# Fitting a helical minibinder to Immunity protein 27

How can a binder cover oily side chains while satisfying the polar groups beside them? That is the problem posed by this site on Immunity protein 27, from a polymorphic toxin system of Pseudomonadota. Its strands carry aromatic and aliphatic residues, while nearby glycine-rich loops expose backbone that needs hydrogen-bond partners if water is displaced.

Target sequence, possibly one domain of the protein: MNRKPNIKEAVLIGNWIEKDGSVIQDSVCEQIQWLIDSYFKLIDVNGNNWSALYKNPDDGSYWELTYPKSHMHGGGPPTLQRISEDEAYNRYNVGSSQ

Starting 87-residue minibinder: NKTEEEIIEEEKEKEFRKIAKEIIDAVEKIISGVDDKKEIKKIAYLAWEKIRRIFNRLKFKNGKLSSELLEEFENKLKEEVEKKLNQ

The predicted pose of the binder on its target:
């Protein structure tokens, strides 16, 4: 779903749904995928746990992509969460973007 | 004799292995010409996201086997990146 976060959204929590014995993505997972592919800018990554820092180009806010259920079979669904500038600087290399 | 469901699951695994290997091989070639560690990590991250998407699109049944399959390729990708970063 090609949908930007509204002004009050601070977290997008993806979920997997079981259907007919298979695991499928919910609509929030699809929204997250569109945001990271087409709208948000990738700033930095953590190669150890595959988390990533993105930036909303319109308002400059920082968003972290994580896999909070990474021990689930298949790696688990994503969460995309707005974080503070201080948290972004503490966890990622924000300044080297120029 | 294998059930139809078992045959379908085996074909999914074969397809995943082929595509994930192609992605990891491409990463190895791309990063061989890259010196910036931050860029190498971004390339690996984007490759891993592609591998996860393919895994998800194949709709594996839940279970230990599919978790081990995904973990196998996660480890292979990390090995290629570590080899490059430690050159």
């Amino acid at each position: 779903m090609n949908r930007k976060p509204n002004i009050k959204e601070a977290v997008l929590i993806g979920n997997w749904i079981e259907k007919d014995g298979s695991v499928i993505q919910d609509s929030v997972c699809e929204q997250i995928q569109w945001l990271i592919d087409s709208y948000f800018k990738l700033i930095d990554v953590n190669g150890n746990n595959w988390s990533a820092l993105y930036k909303n180009p319109d308002d400059g806010s920082y968003w972290e992509l994580t896999y909070p259920k990474s021990h689930m079979h298949g790696g688990g669904p994503p969460t995309l969460q707005r974080i503070s500038e201080d948290e972004a600087y503490n966890r990622y290399n924000v300044g080297s973007s120029q | 004799n294998k059930t139809e469901e078992e045959i379908i699951e085996e074909e999914k695994e074969k397809e995943f292995r082929k595509i994930a290997k192609e992605i990891i091989d491409a990463v190895e070639k791309i990063i061989s010409g890259v010196d910036d560690k931050k860029e190498i990590k971004k390339i690996a991250y984007l490759a891993w996201e592609k591998i996860r998407r393919i895994f998800n699109r194949l709709k594996f049944k839940n279970g230990k086997l599919s978790s081990e399959l995904l973990e196998e390729f996660e480890n292979k990708l990390k090995e290629e990146v570590e080899k490059k970063l430690n050159q």

All structures and binding outcomes here are computed, and none comes from an experiment. Each design is made from the best one so far, called the parent, and compared with it.

## 1. W48F

Does W48F weaken binding?

Yes, it is predicted to. In the binder's second helix, both Trp48 and its replacement rest against target Trp50. The smaller ring probably covers that partner less well.

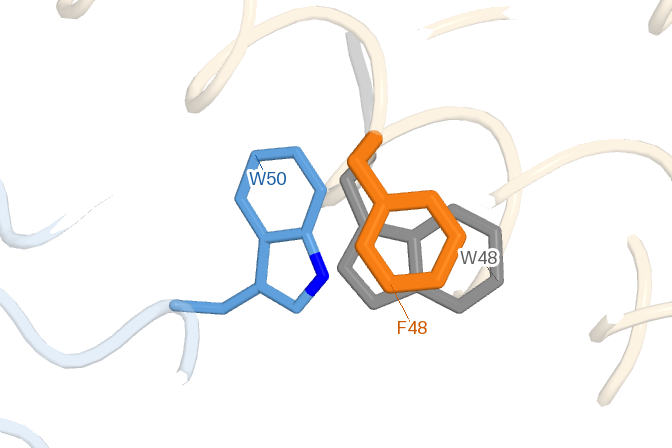
W48F beside target Trp50, with the old side chain gray, the new one orange and the target blue. The close-ups each come from a single predicted structure, whose polar contacts are dashed; the text follows the consensus of the predictions, so the two can differ.

## 2. Y45E

Does Y45E leave binding better or worse than the parent's?

Far worse, by prediction. Binder Tyr45, in helix 2, nestles among target Leu42, Val45, Trp50 and Ala52 and hydrogen-bonds to target Tyr54. The glutamate design cannot be placed reliably, plausibly because this oily patch is a poor home for a charge.

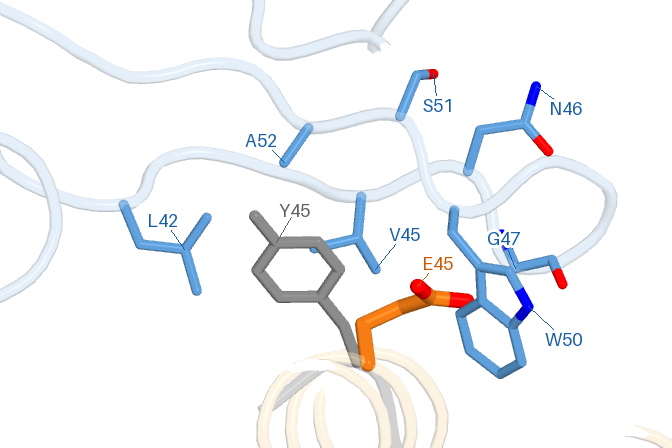
Y45E overlaid on the parent's pose, near target Leu42, Val45, Trp50 and Ala52.

## 3. K41E and K78H

Is the K41E, K78H design worth synthesizing for tighter binding?

No, it is expected to bind far worse. Binder position 41 only grazes target Val45 either way. In helix 3, His78 keeps lysine's contact with target Trp50 but loses its hydrogen bond to the target's Asn48 backbone. Binder Lys38 also trades backbone bonds for a salt bridge to target Asp44. Neither change can be blamed alone.

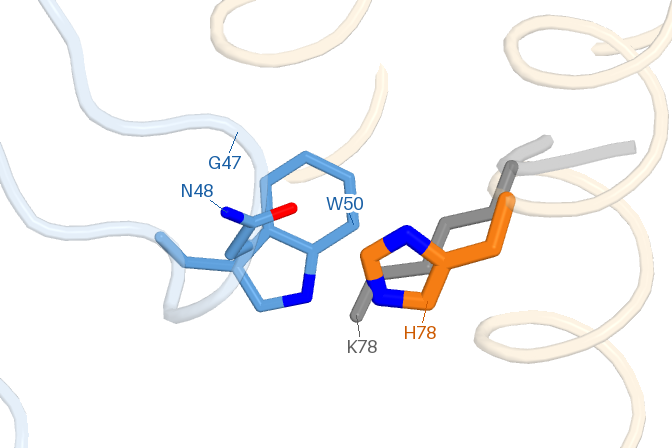
K78H beside target Gly47, Asn48 and Trp50.

## 4. E49Y

Does the E49Y design lose affinity?

Yes, computed affinity falls. In helix 2, binder Glu49 hydrogen-bonds to target Tyr67, whereas tyrosine lies against target Ile36 and Asp37, bonding to the latter. Binder Ser67 also loses its bond to target His73. The new contacts apparently do not repay these losses.

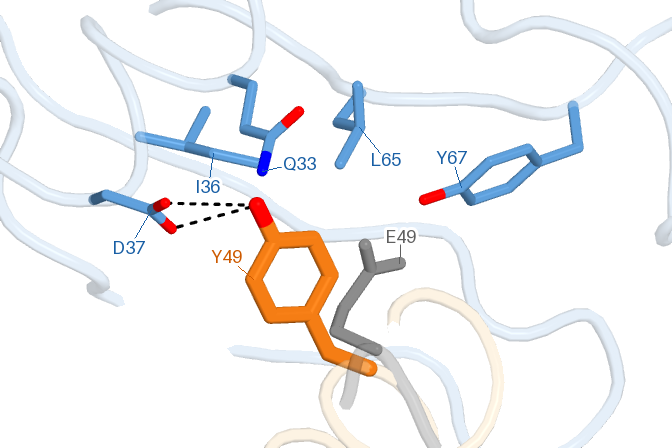
E49Y among target Ile36, Asp37 and Tyr67.

## 5. K61E and L77Q

Do K61E and L77Q together weaken binding?

No, predicted binding looks unaffected, and the parent stays. Binder Lys61, in a loop, and Leu77, in helix 3, only brush target Asp20 and Trp50 respectively, and their replacements make no lasting contact. Binder Tyr45 loses its contacts with target Leu42 and Tyr54 but gains others nearby.

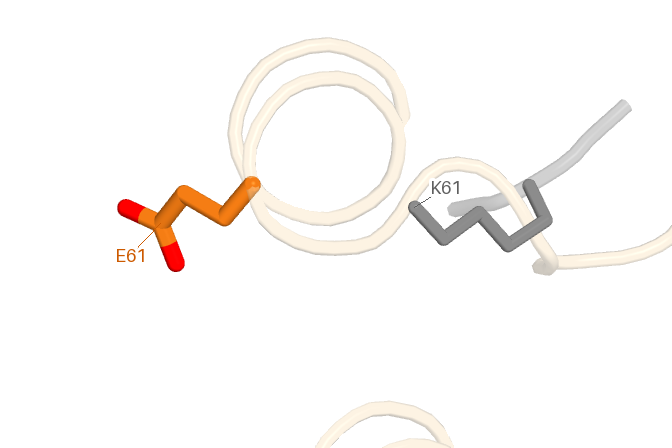
K61E with the parent overlaid on the new pose and no target residue close enough to draw.

## 6. R52W

Is binding better or worse with R52W?

Much worse, in the model. From helix 2, binder Arg52 lies along target Tyr67 and Gly75 and hydrogen-bonds to the target's Gly76 backbone. Tryptophan yields no trustworthy pose, suggesting that a rigid ring cannot replace arginine's flexible, polar reach.

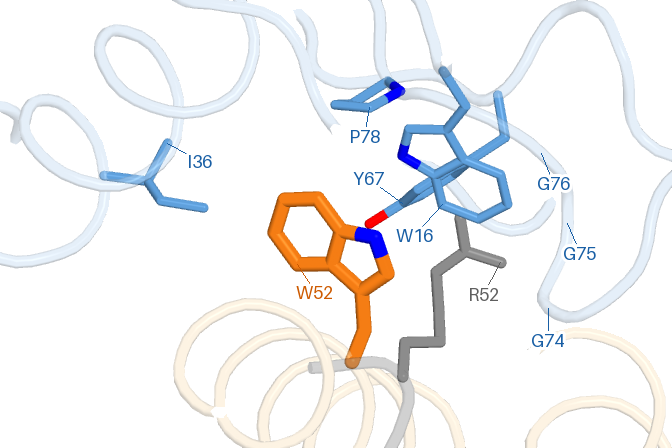
R52W near target Tyr67, Gly75 and Gly76.

## 7. W48K

Is W48K worth making if the goal is a tighter complex?

No, predicted binding is far worse. Binder Trp48 leans on target Trp50, and with lysine no dependable arrangement emerges. Together with W48F, this suggests that the position needs a broad aromatic face.

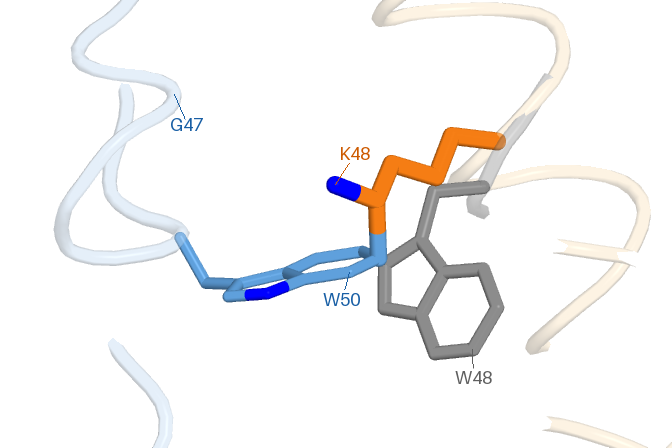
W48K beside target Gly47 and Trp50.

## 8. K41R and R52Q

Does the K41R, R52Q design lose affinity?

Yes, a large loss is predicted, and the pose is uncertain. Binder Lys41 scarcely meets target Val45, so losing Arg52's reach into the target's glycine loop is the likelier cause, though this pair does not isolate it.

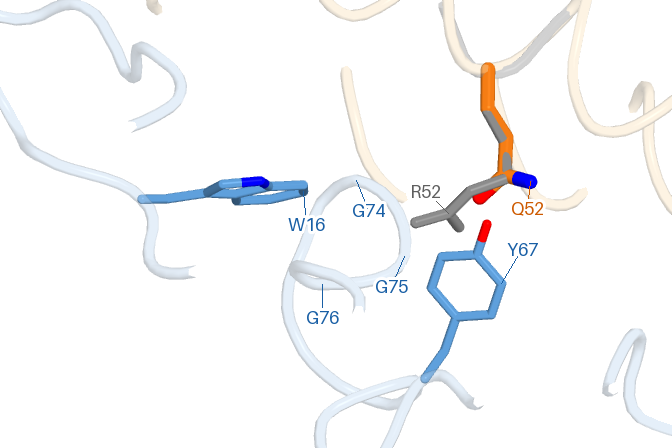
R52Q overlaid on the parent's pose, near target Tyr67, Gly75 and Gly76.

## 9. S67N

Does S67N weaken binding?

No, it strengthens predicted binding, and this design becomes the parent. In helix 3, binder Ser67 hydrogen-bonds to target His73. Asparagine instead rests against that histidine and bonds to the backbone of target Gly74. Its longer amide seems suited to backbone that glycine leaves accessible.

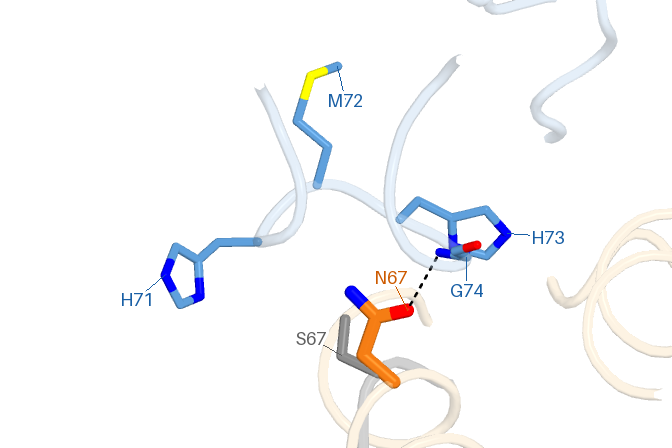
S67N beside target His73 and Gly74.

## 10. L77A

Does L77A bind better or worse than the new parent?

Far worse, as computed. In this parent, binder Leu77 sits against target Trp50, which alanine does not steadily reach. Binder Lys42 and Arg52 also lose hydrogen bonds to the target. Since glutamine is tolerated in design 5, side-chain length may matter more than oiliness.

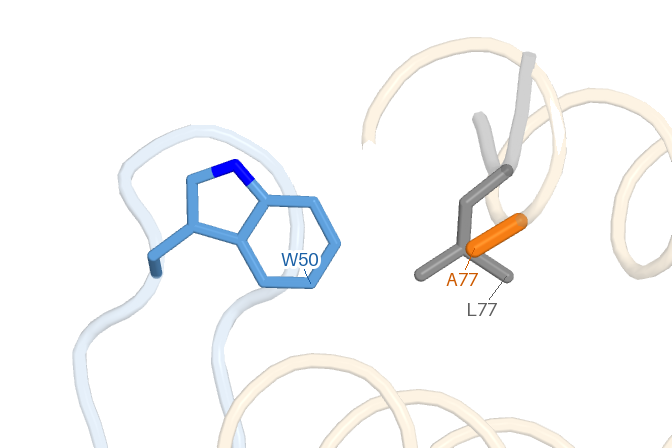
L77A beside target Trp50.

## 11. A44W

Is A44W worth synthesizing to gain affinity?

No, it is predicted to bind much worse. Binder Ala44, in helix 2, hardly reaches target Trp50. Tryptophan makes fuller contact, but binder Lys61 loses its bond to the target's Asp20 backbone, and binder Tyr45 loses contacts too. The bulk may crowd an already occupied patch.

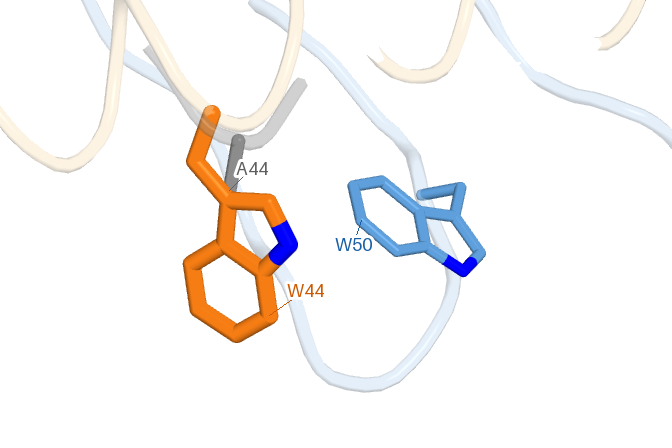
A44W beside target Trp50.

## 12. K38N

Does K38N cost affinity?

Yes, modelled affinity drops. From helix 2, binder Lys38 hydrogen-bonds to the backbones of target Ile43, Asn93 and Gly95 and lies against target Asp44 and Ser97. Asparagine merely skims target Asn93, probably being too short to bridge these segments.

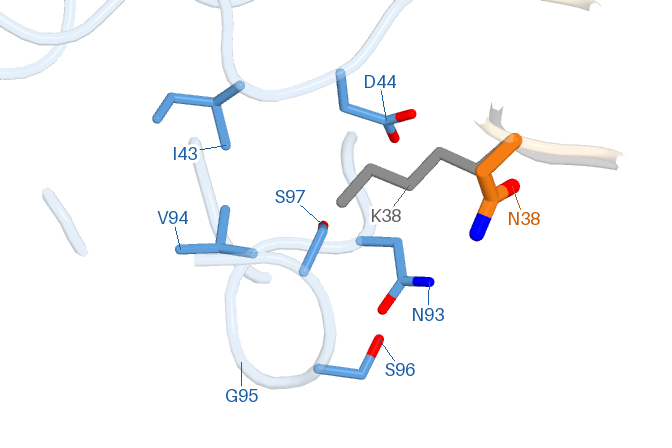
K38N among target Ile43, Asp44, Asn93 and Gly95.

## 13. K59F

Does K59F weaken binding?

No, binding is predicted to strengthen, and K59F joins S67N in the parent. Late in helix 2, binder Lys59 touches target Ile24, whereas phenylalanine meets target His73. Binder Asn56 gains contact with target Gly74, and binder Phe60 with target Trp16 and Val23. The ring may help seat this whole end of the helix.

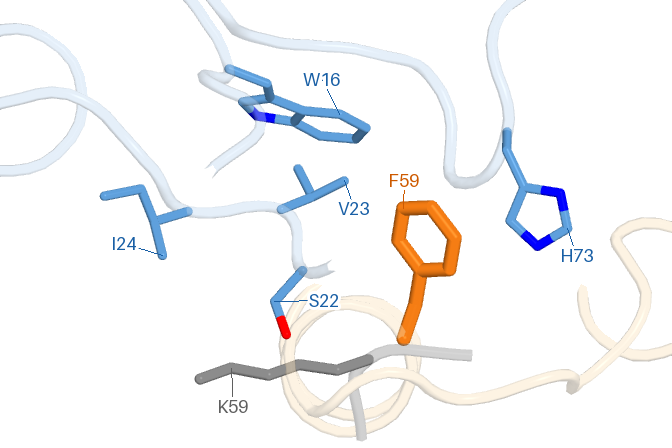
K59F near target Trp16, Val23, Ile24 and His73.

## 14. N56M and L77V

Do N56M and L77V leave binding better or worse?

Far worse, by prediction. Binder Met56 still touches target Trp16 and Gly74 but cannot make asparagine's hydrogen bond to that glycine's backbone. Binder Val77 gives up leucine's faint contact with target Trp50. Either loss could contribute.

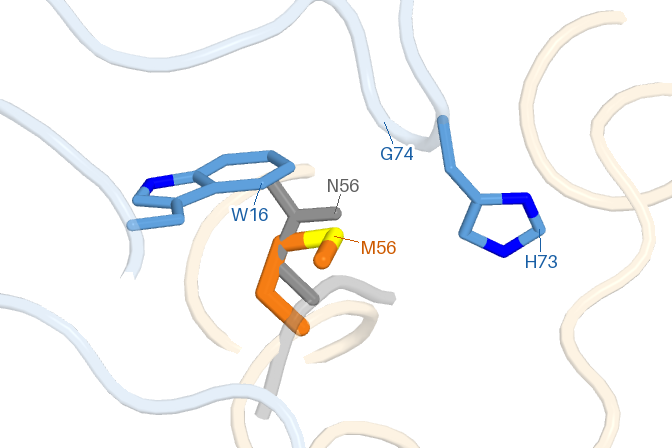
N56M beside target Trp16, His73 and Gly74.

## 15. K42L and E49D

Is the K42L, E49D design worth making for tighter binding?

No, it is expected to bind worse. In helix 2, leucine keeps binder Lys42's contact with target Leu42 but exchanges target Ile43 for Asp44 and Val45. Binder Asp49 loses glutamate's bond to target Tyr67 and sits near target Asp37. Repulsion between these acids is plausible, but the changes are not separated.

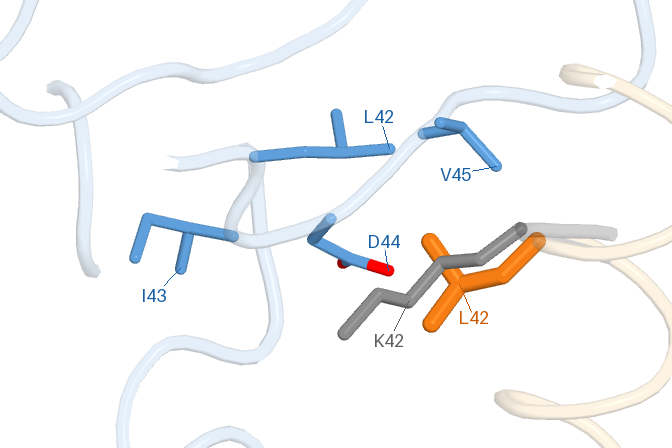
K42L beside target Leu42, Ile43, Asp44 and Val45.

## 16. S66A

Does the S66A design lose affinity?

Yes, computed affinity falls sharply. This binder loop position only grazes target His73 with either side chain. Binder Tyr45 slips from target Leu42 and Tyr54, but a similar shift accompanies unchanged predicted binding in design 5, so the contacts leave this loss unexplained.

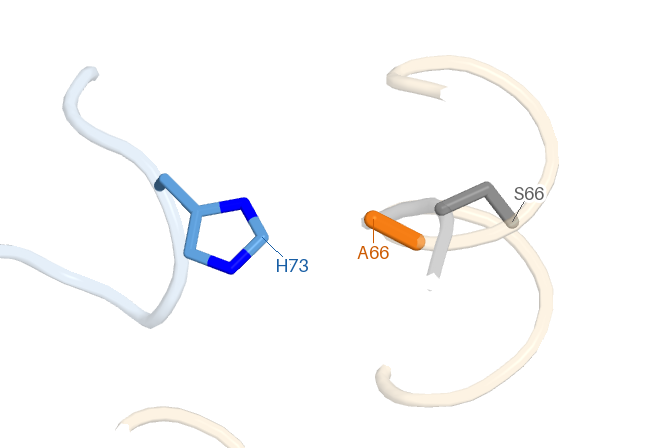
S66A beside target His73.

## 17. Y45F and F60M

Do Y45F and F60M weaken binding?

No, they strengthen it in the model, and both pass into the parent. Binder Phe45 gives up target Tyr54, keeps tyrosine's other partners and adds target Leu65. At the end of helix 2, binder Met60 retains phenylalanine's contacts with target Trp16, Val23 and Gln25 and adds a backbone-to-backbone hydrogen bond with that valine. Nonpolar fit, the new bond or both may be responsible.

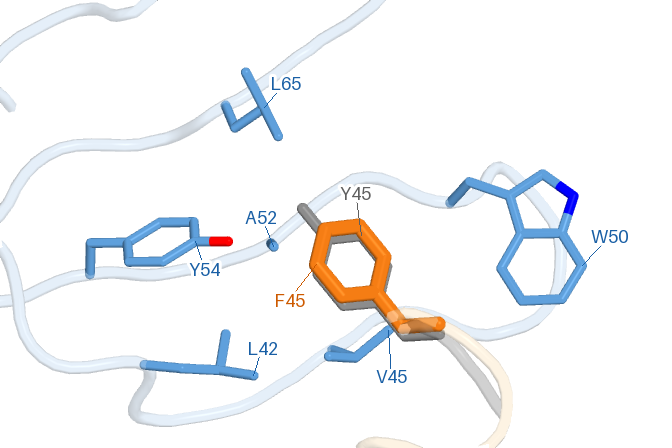
Y45F among target Leu42, Val45, Trp50, Ala52, Tyr54 and Leu65.

## 18. K21E and S66D

Is binding better or worse with K21E and S66D?

Worse, as predicted, so neither is kept. Binder position 21, in helix 1, has no stable target contact either way, and binder Asp66 loses serine's light touch on target His73. Binder Phe59 also leaves that histidine, and binder Asn62 loses its bond to target Ser22. A rearranged loop is a possible cause, though neither change is tested alone.

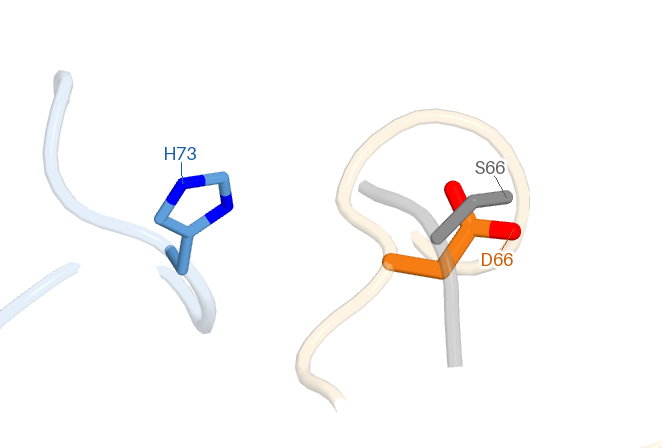
S66D beside target His73.

## What does this target want from a binder?

The best overall is design 17, which carries Y45F, K59F, F60M and S67N. It is predicted to bind far better than the starting design, with a confidently modelled interface.

Final sequence: NKTEEEIIEEEKEKEFRKIAKEIIDAVEKIISGVDDKKEIKKIAFLAWEKIRRIFNRLFMKNGKLSNELLEEFENKLKEEVEKKLNQ

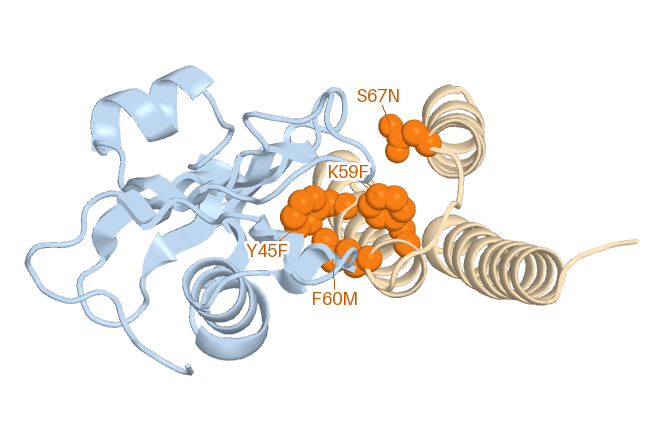
The final complex, with the target pale blue, the binder pale orange and side chains that differ from the start as orange spheres.

The predictions favor a fitted, largely nonpolar surface around target Trp50. On the binder, that means an aromatic ring at 45, tryptophan at 48, a side chain of leucine's length at 77 and a small residue at 44. Near target His73 and Trp16, they favor binder Phe59 and also Met60, the latter tested only alongside Phe45.

They also favor polar side chains with enough reach. Binder Lys38 and Asn67 bond to target backbone, while binder Glu49 and Arg52 engage target Tyr67. Paired changes suggest keeping binder Asn56 and Lys78 as well, and binder Ser66 is preferred for reasons that remain unclear.

In the binder, the predictions argue against an acid at 45, a charge or smaller ring at 48, bulky rings at 44, 49 or 52, and short side chains at 38 or 77.